# Designing a minibinder against a Clostridium O-acetyl-ADP-ribose deacetylase

The target, the deacetylase or possibly one domain of it: MEYLIVNEDITTVKVDVIVNESNGVGYMGGILGKKFKLRGTTQSIQYATRGSVEREAERICKSRRRRKKHLPGCRFGYNPGEIFVTNAGNLEAKYIIHAVTVRLPGMHSNINIVKKLIPKIISKAYELDVNSIAVPLIGIQSGRIPKDEVIMFYKEFFRCVRCVHVVIVDRF

The starting design, an 83-residue minibinder: MDLEEIVKRAKEMLVSLMKKYGVDEEKAEEAIEEFEEDVKELMGQGPPEQGLLSFIQYFLSMVVEEFGIDVDVEDLMEEILEQ

The target's site is made largely of loops. They display the nonpolar side chains of V25, Y27, I31, L32, F36, F76, L104, P105 and M107, along with the charged R75. Beside them, a helical stretch presents E58, K62 and R65. The starting binder meets this surface mainly with its second and third helices, while its fourth reaches the loop around the target's I31.

All structures and binding outcomes here are computed predictions, and none has been measured in an experiment. Each candidate is made from the working design, the best so far, and compared with it.

1. What do S54T and M62D do to the starting design? The modelled interaction gets stronger, and this candidate becomes the working design. On the binder's third helix, S54 lies against the target's Y27 and P105, and threonine, with its extra methyl group, also reaches L104. Farther along, M62 rests against the target's K62 and R65, whereas aspartate forms salt bridges with both. An acid plausibly suits these basic neighbours better, although the binder's E34 and D38 give up their own bridges to R65. Either change could account for the gain.

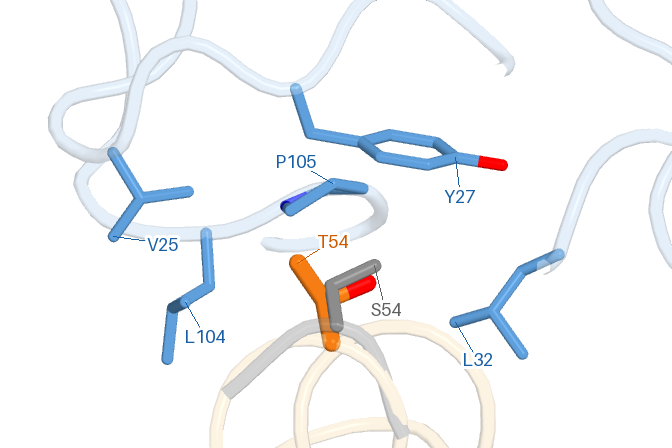
S54T near the target's Y27, L104 and P105, with the old side chain gray, the new one orange and target residues blue. Only one of the repeated predictions is pictured each time, with dashes for its possible hydrogen bonds; the description keeps to bonds found in a majority of the models.

2. How does the design respond to D2S, D38M and E65D? Together they strengthen the modelled interaction, and all three are carried forward. On the second helix, D38 has a salt bridge to the target's R75. Methionine gives that up but stays against R75 and reaches F76, so added nonpolar contact may outweigh the lost charge pair. The shorter D65 keeps the bridge that E65 makes to the target's K62, while the binder's D62 loses its bridge to that lysine. Binder position 2 has no lasting contact with the target in either form.

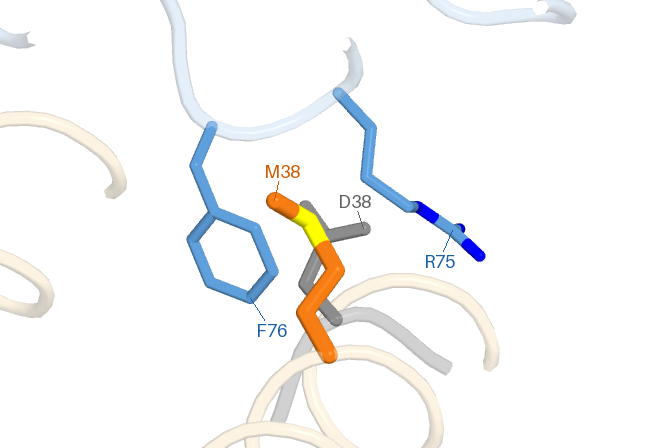
D38M beside the target's R75 and F76.

3. What happens with Q50S and Y58F? The modelled interaction gets weaker, so neither is kept. The binder's Y58 lies against the target's V25 and Y27 and forms a hydrogen bond with its E58. Phenylalanine lacks the hydroxyl for that bond, and its ring now meets V25, R65 and F76 instead. At binder position 50, serine stays by the target's F36 and trades glutamine's packing against P105 for a hydrogen bond to that residue's backbone. The missing hydroxyl is a plausible cause, but the serine may contribute.

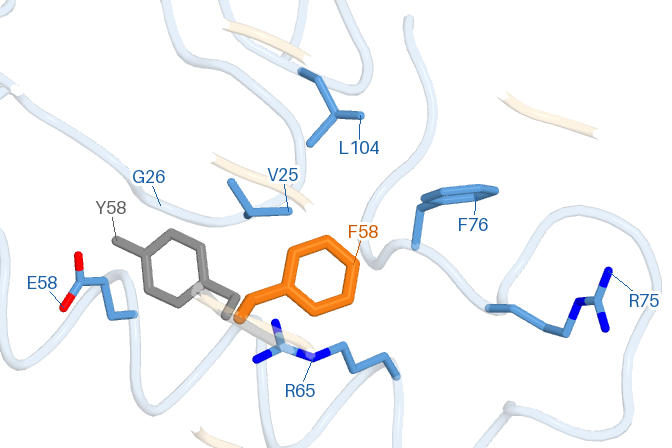
Y58F among the target's V25, E58, R65 and F76.

4. What if Q50S is paired with T54F? This time the modelled interaction is much weaker, and both are dropped. F54 still touches the target's Y27 and P105 but no longer L104, and S50 has no consistent contact. The binder shifts, breaking the hydrogen bond between the backbones of its G51 and the target's P105. A phenyl ring may be too bulky for a space that accepts serine or threonine.

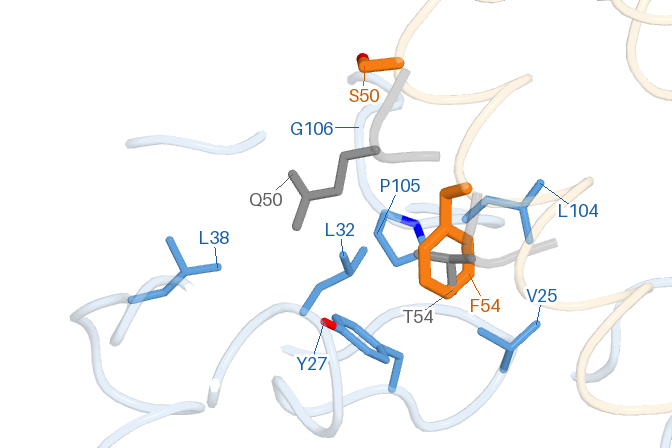
T54F and Q50S near the target's Y27, L32, L104 and P105.

5. How does a candidate with E37M, F55V and D62G fare? Its modelled interaction is far weaker, and it is set aside. M37 lies along the target's G73 and R75 but cannot replace the salt bridge from E37 to R75. Valine only grazes the target's P105, where the binder's F55 sits against F76 and L104. Glycine removes the bridge from D62 to the target's R65. With charge pairs and aromatic packing lost together, the binder moves, and no single change can be blamed.

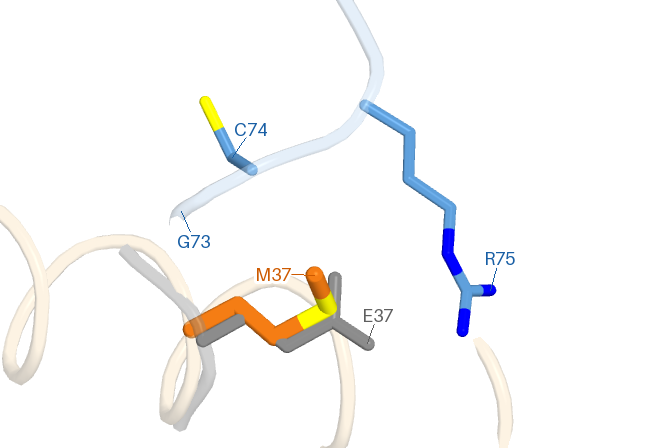
E37M by the target's G73, C74 and R75, with the old binder laid onto the new pose.

6. What comes of E41Y, Q45D and E49M? They weaken the modelled interaction and are not kept. On the second helix, tyrosine touches the target's F76 just as E41 does, with no new partner for its ring. Aspartate, shorter than Q45, loses the target's M107. On the third helix, E49 pairs with the target's K35 and leans on F36, whereas methionine settles against neither. The candidate seems to surrender peripheral contacts for little in return.

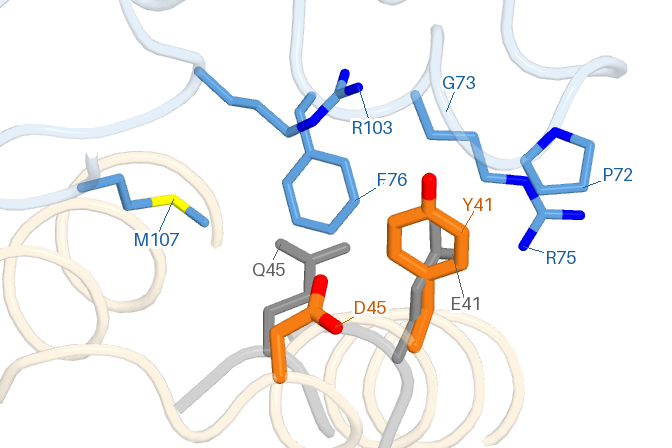
E41Y and Q45D near the target's F76, R103 and M107.

7. What is the effect of L42F with Q57A? The modelled interaction weakens sharply, leaving the working design as it is. The binder's L42 fits against the target's F76, L104 and M107. Phenylalanine keeps the last two but exchanges F76 for G106. Alanine loses the contact of Q57 with the target's I31 and only brushes Y27 and L32. The pose changes, with the binder's M38 leaving the target's R75, perhaps because the larger ring cannot sit where leucine does.

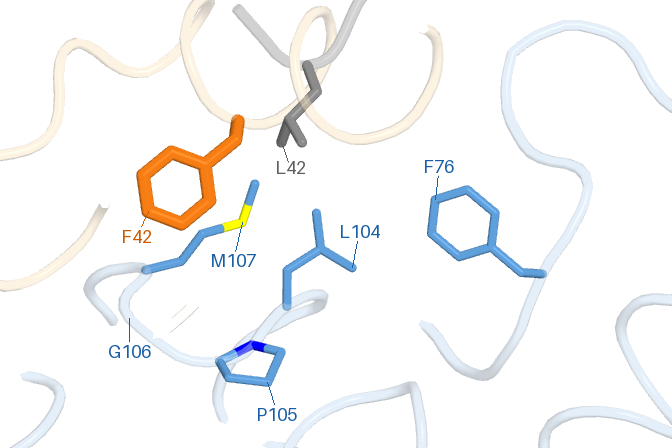
L42F among the target's F76, L104, G106 and M107.

8. Where do G51M and Y58M lead? The result is a weaker modelled interaction, and neither is retained. M51 adds side-chain contact with the target's L104, G106 and M107, but glycine's backbone hydrogen bond to P105 disappears. Having no side chain may be what lets this part of the binder approach so closely. M58 touches the target's V25, R65 and F76, losing Y27 and the hydrogen bond to E58. The binder's L42 also comes away from F76, and its F55 from L104.

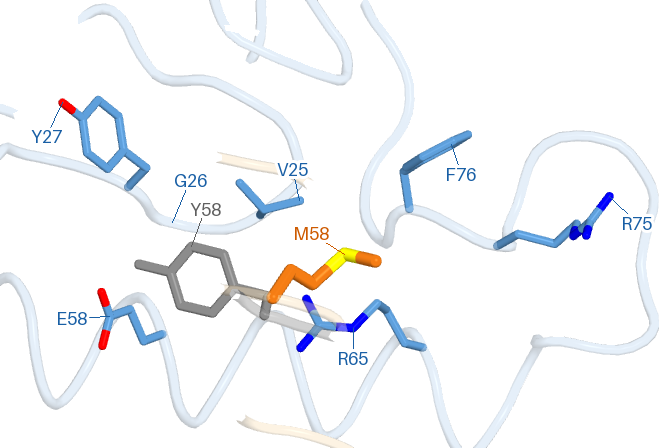
Y58M near the target's V25, Y27, E58, R65 and F76.

9. What follows from F55L, Y58L and E74W? A much weaker modelled interaction follows, and the candidate is discarded. L55 keeps the target's F76 but loses L104. L58 touches the target's V25 and R65, without tyrosine's links to Y27 and E58. On the fourth helix, tryptophan stays against the target's I31 and adds L32, at the cost of the salt bridge from E74 to K34. The leucines probably fill the middle of the site less well than the aromatic rings they replace.

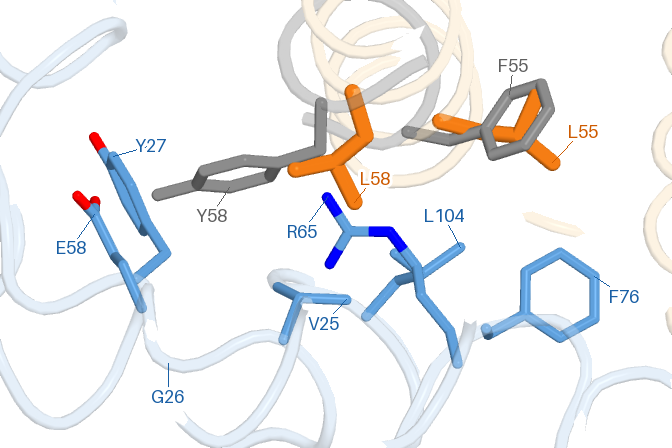
Y58L and F55L near the target's V25, Y27, E58, F76 and L104.

10. What about Q50L and Q57G? The modelled interaction grows stronger, and the pair joins the working design. Leucine touches the same target residues as Q50, F36 and P105, but offers these nonpolar rings a wholly nonpolar side chain. Glycine gives up most of the contact between Q57 and the target's I31, which the binder's Y58 now reaches. On the fourth helix, L81 gains the target's F36, while E74 moves from I31 and K34 to G33. A better chemical match at 50 or extra room at 57 could explain the gain.

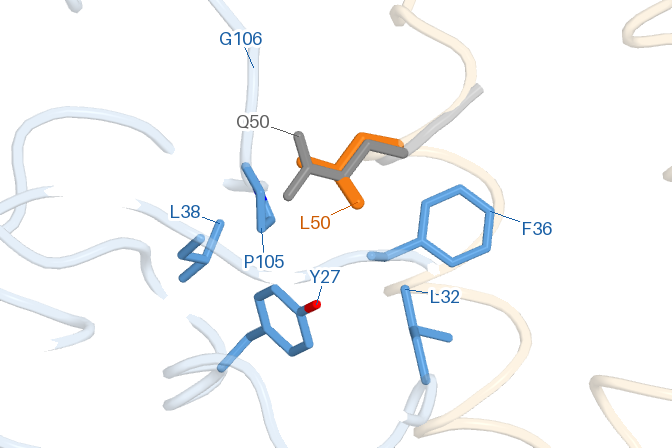
Q50L beside the target's F36 and P105.

11. How do Y58W and S61K affect the design? With them the modelled interaction gets weaker, so they are left out. Tryptophan keeps the target's V25 and Y27 and touches R65, but loses I31 and the hydrogen bond to E58. Where the binder's S61 only skims I31, lysine lies against it and forms a salt bridge with the target's E58. That new pair evidently does not compensate, perhaps because the binder shifts and its L42 leaves the target's F76 and L104.

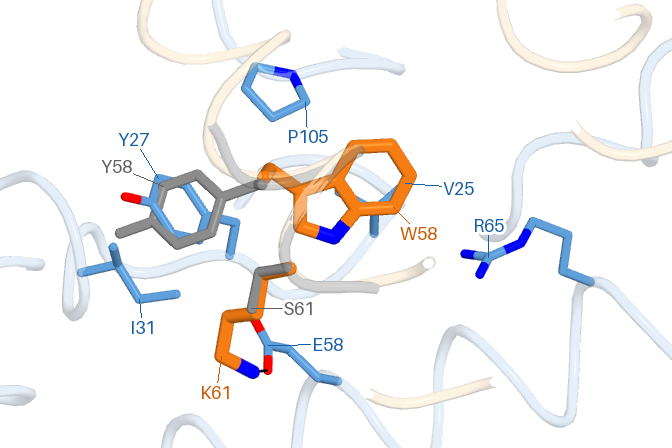
Y58W and S61K near the target's V25, Y27, I31, E58 and R65, with the old binder laid onto the new pose.

12. What do F55I and Y58F bring? They bring a weaker modelled interaction and go no further. I55 retains the target's F76 and L104 and adds V25. F58 stays by the target's V25, Y27 and E58, but without I31 or the hydrogen bond. The binder's D62 regains its bridge to the target's K62, yet also sits near the like-charged E58, and the binder's L42 loses L104 and M107. Modest changes in the third helix thus appear to loosen the second as well.

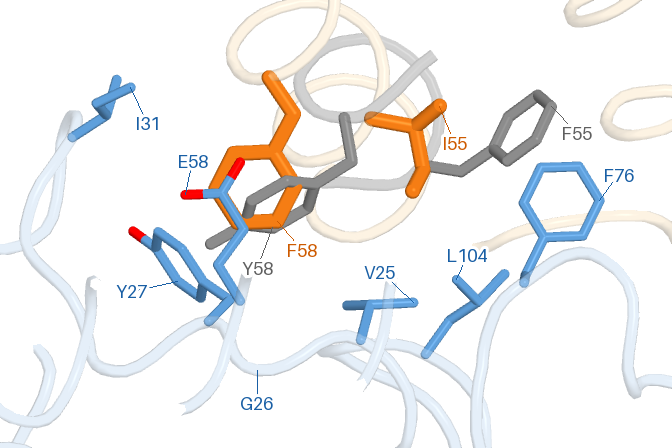
Y58F and F55I among the target's V25, Y27, E58, F76 and L104.

13. What if S61K comes with E41M? The modelled interaction becomes far weaker, and both changes are rejected. Methionine extends the contact of E41 with the target's F76 to R103 and M107, and K61 again bridges to the target's E58. However, the binder is displaced: its M38 leaves the target's R75, L42 leaves F76, and L50 leaves P105. Both candidates containing K61 shift, which hints that its salt bridge favors a different pose, though neither tests it alone.

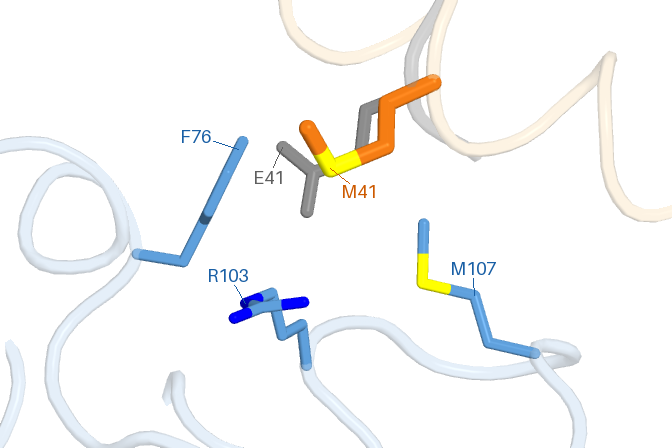
E41M by the target's F76, R103 and M107, with the old binder laid onto the new pose.

14. How does Y58W do alongside F59R? The pair greatly weakens the modelled interaction and is not adopted. W58 meets the target's V25, R65 and F76, abandoning Y27, I31 and E58. The binder's L53 also loses the target's L32, and its L81 loses F36. Binder position 59 makes no regular target contact as either residue, so contacts cannot explain its role. A charge in place of a nonpolar ring might disturb the binder's own packing.

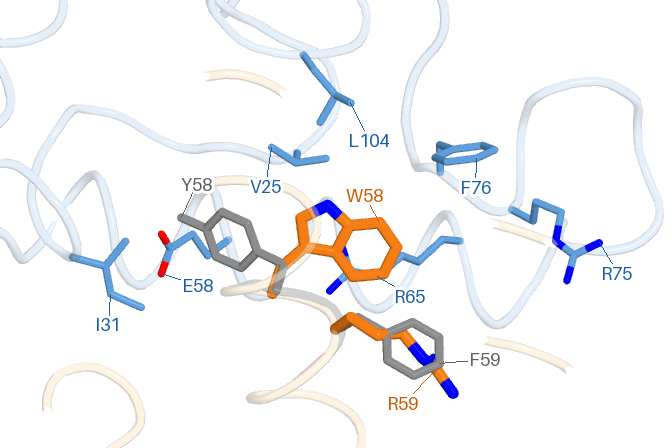
Y58W and F59R near the target's V25, I31, E58, R65 and F76.

15. And what of V15K together with Y58W? Here too the modelled interaction is much weaker, and the working design stands. W58 again lies against the target's V25, R65 and F76 without the hydrogen bond to E58, and the binder's V73 loses the target's I31. Position 15, on the first helix, has no stable target contact before or after, so any effect of the lysine is presumably indirect. Tryptophan seems a poor substitute for this tyrosine, but its share of the loss is uncertain.

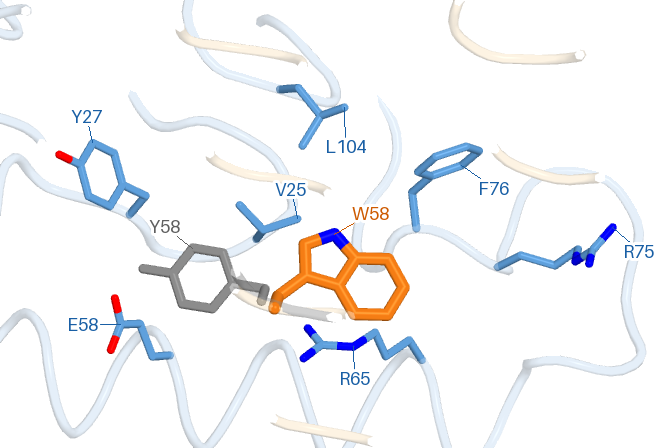
Y58W among the target's V25, Y27, E58, R65 and F76.

16. What results from M38I and Y58I? The modelled interaction weakens, and neither is taken up. I38 keeps methionine's contacts with the target's R75 and F76, although the binder's E41 and L42 both lose F76, and L42 loses M107 too. I58 reaches only the target's V25, giving up Y27, I31 and E58. A short, branched side chain probably cannot span the surface that tyrosine covers.

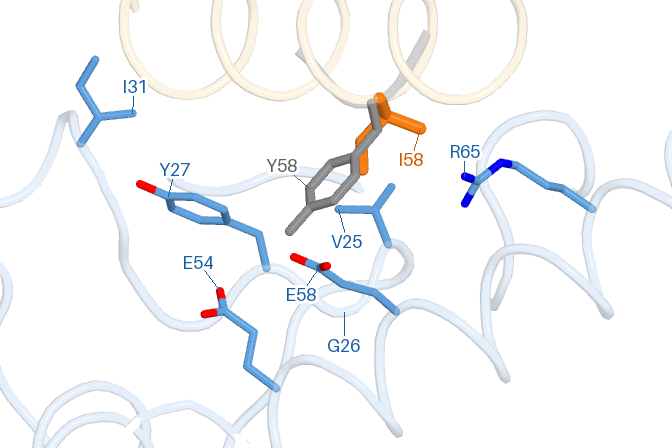
Y58I near the target's V25, Y27, I31 and E58.

The best design overall is candidate 10, which carries D2S, D38M, Q50L, S54T, Q57G, M62D and E65D. Its modelled interaction is far stronger than that of the starting design, and its interface is predicted with confidence.

Its sequence is: MSLEEIVKRAKEMLVSLMKKYGVDEEKAEEAIEEFEEMVKELMGQGPPELGLLTFIGYFLSDVVDEFGIDVDVEDLMEEILEQ

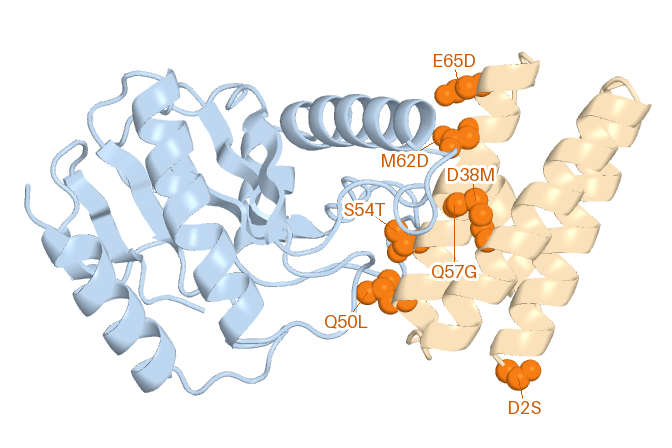
The whole final complex, with the target pale blue, the binder pale orange and the side chains that differ from the start as orange spheres.

What this target wants from a binder has to be inferred, since every candidate combines changes. At the centre, the predictions favor tyrosine at binder position 58, covering the target's V25, Y27 and I31 while hydrogen bonding to E58. Every replacement tried loses that bond and belongs to a candidate with a weaker modelled interaction. Around it they favor nonpolar side chains of matching size: M38, L42 and F55 for the target's patch of F76, L104 and M107, and L50 for its F36 and P105. The binder's L53, V73, M77 and L81 extend this cover over the target's I31, L32 and F36.

Where the chains come close, the predictions favor small binder residues: glycine at 51 for the backbone bond to the target's P105, threonine at 54 and, less certainly, glycine at 57. At the rim they favor acids, with the binder's E37, D62 and D65 facing the target's R75, R65 and K62, respectively. They argue against extra bulk at binder positions 42, 51 and 54, smaller side chains at 55, serine at 50, lysine at 61 and, tentatively, positive charges at 15 and 59. A new local contact is not favored when it comes at the expense of the fit across the rest of the site.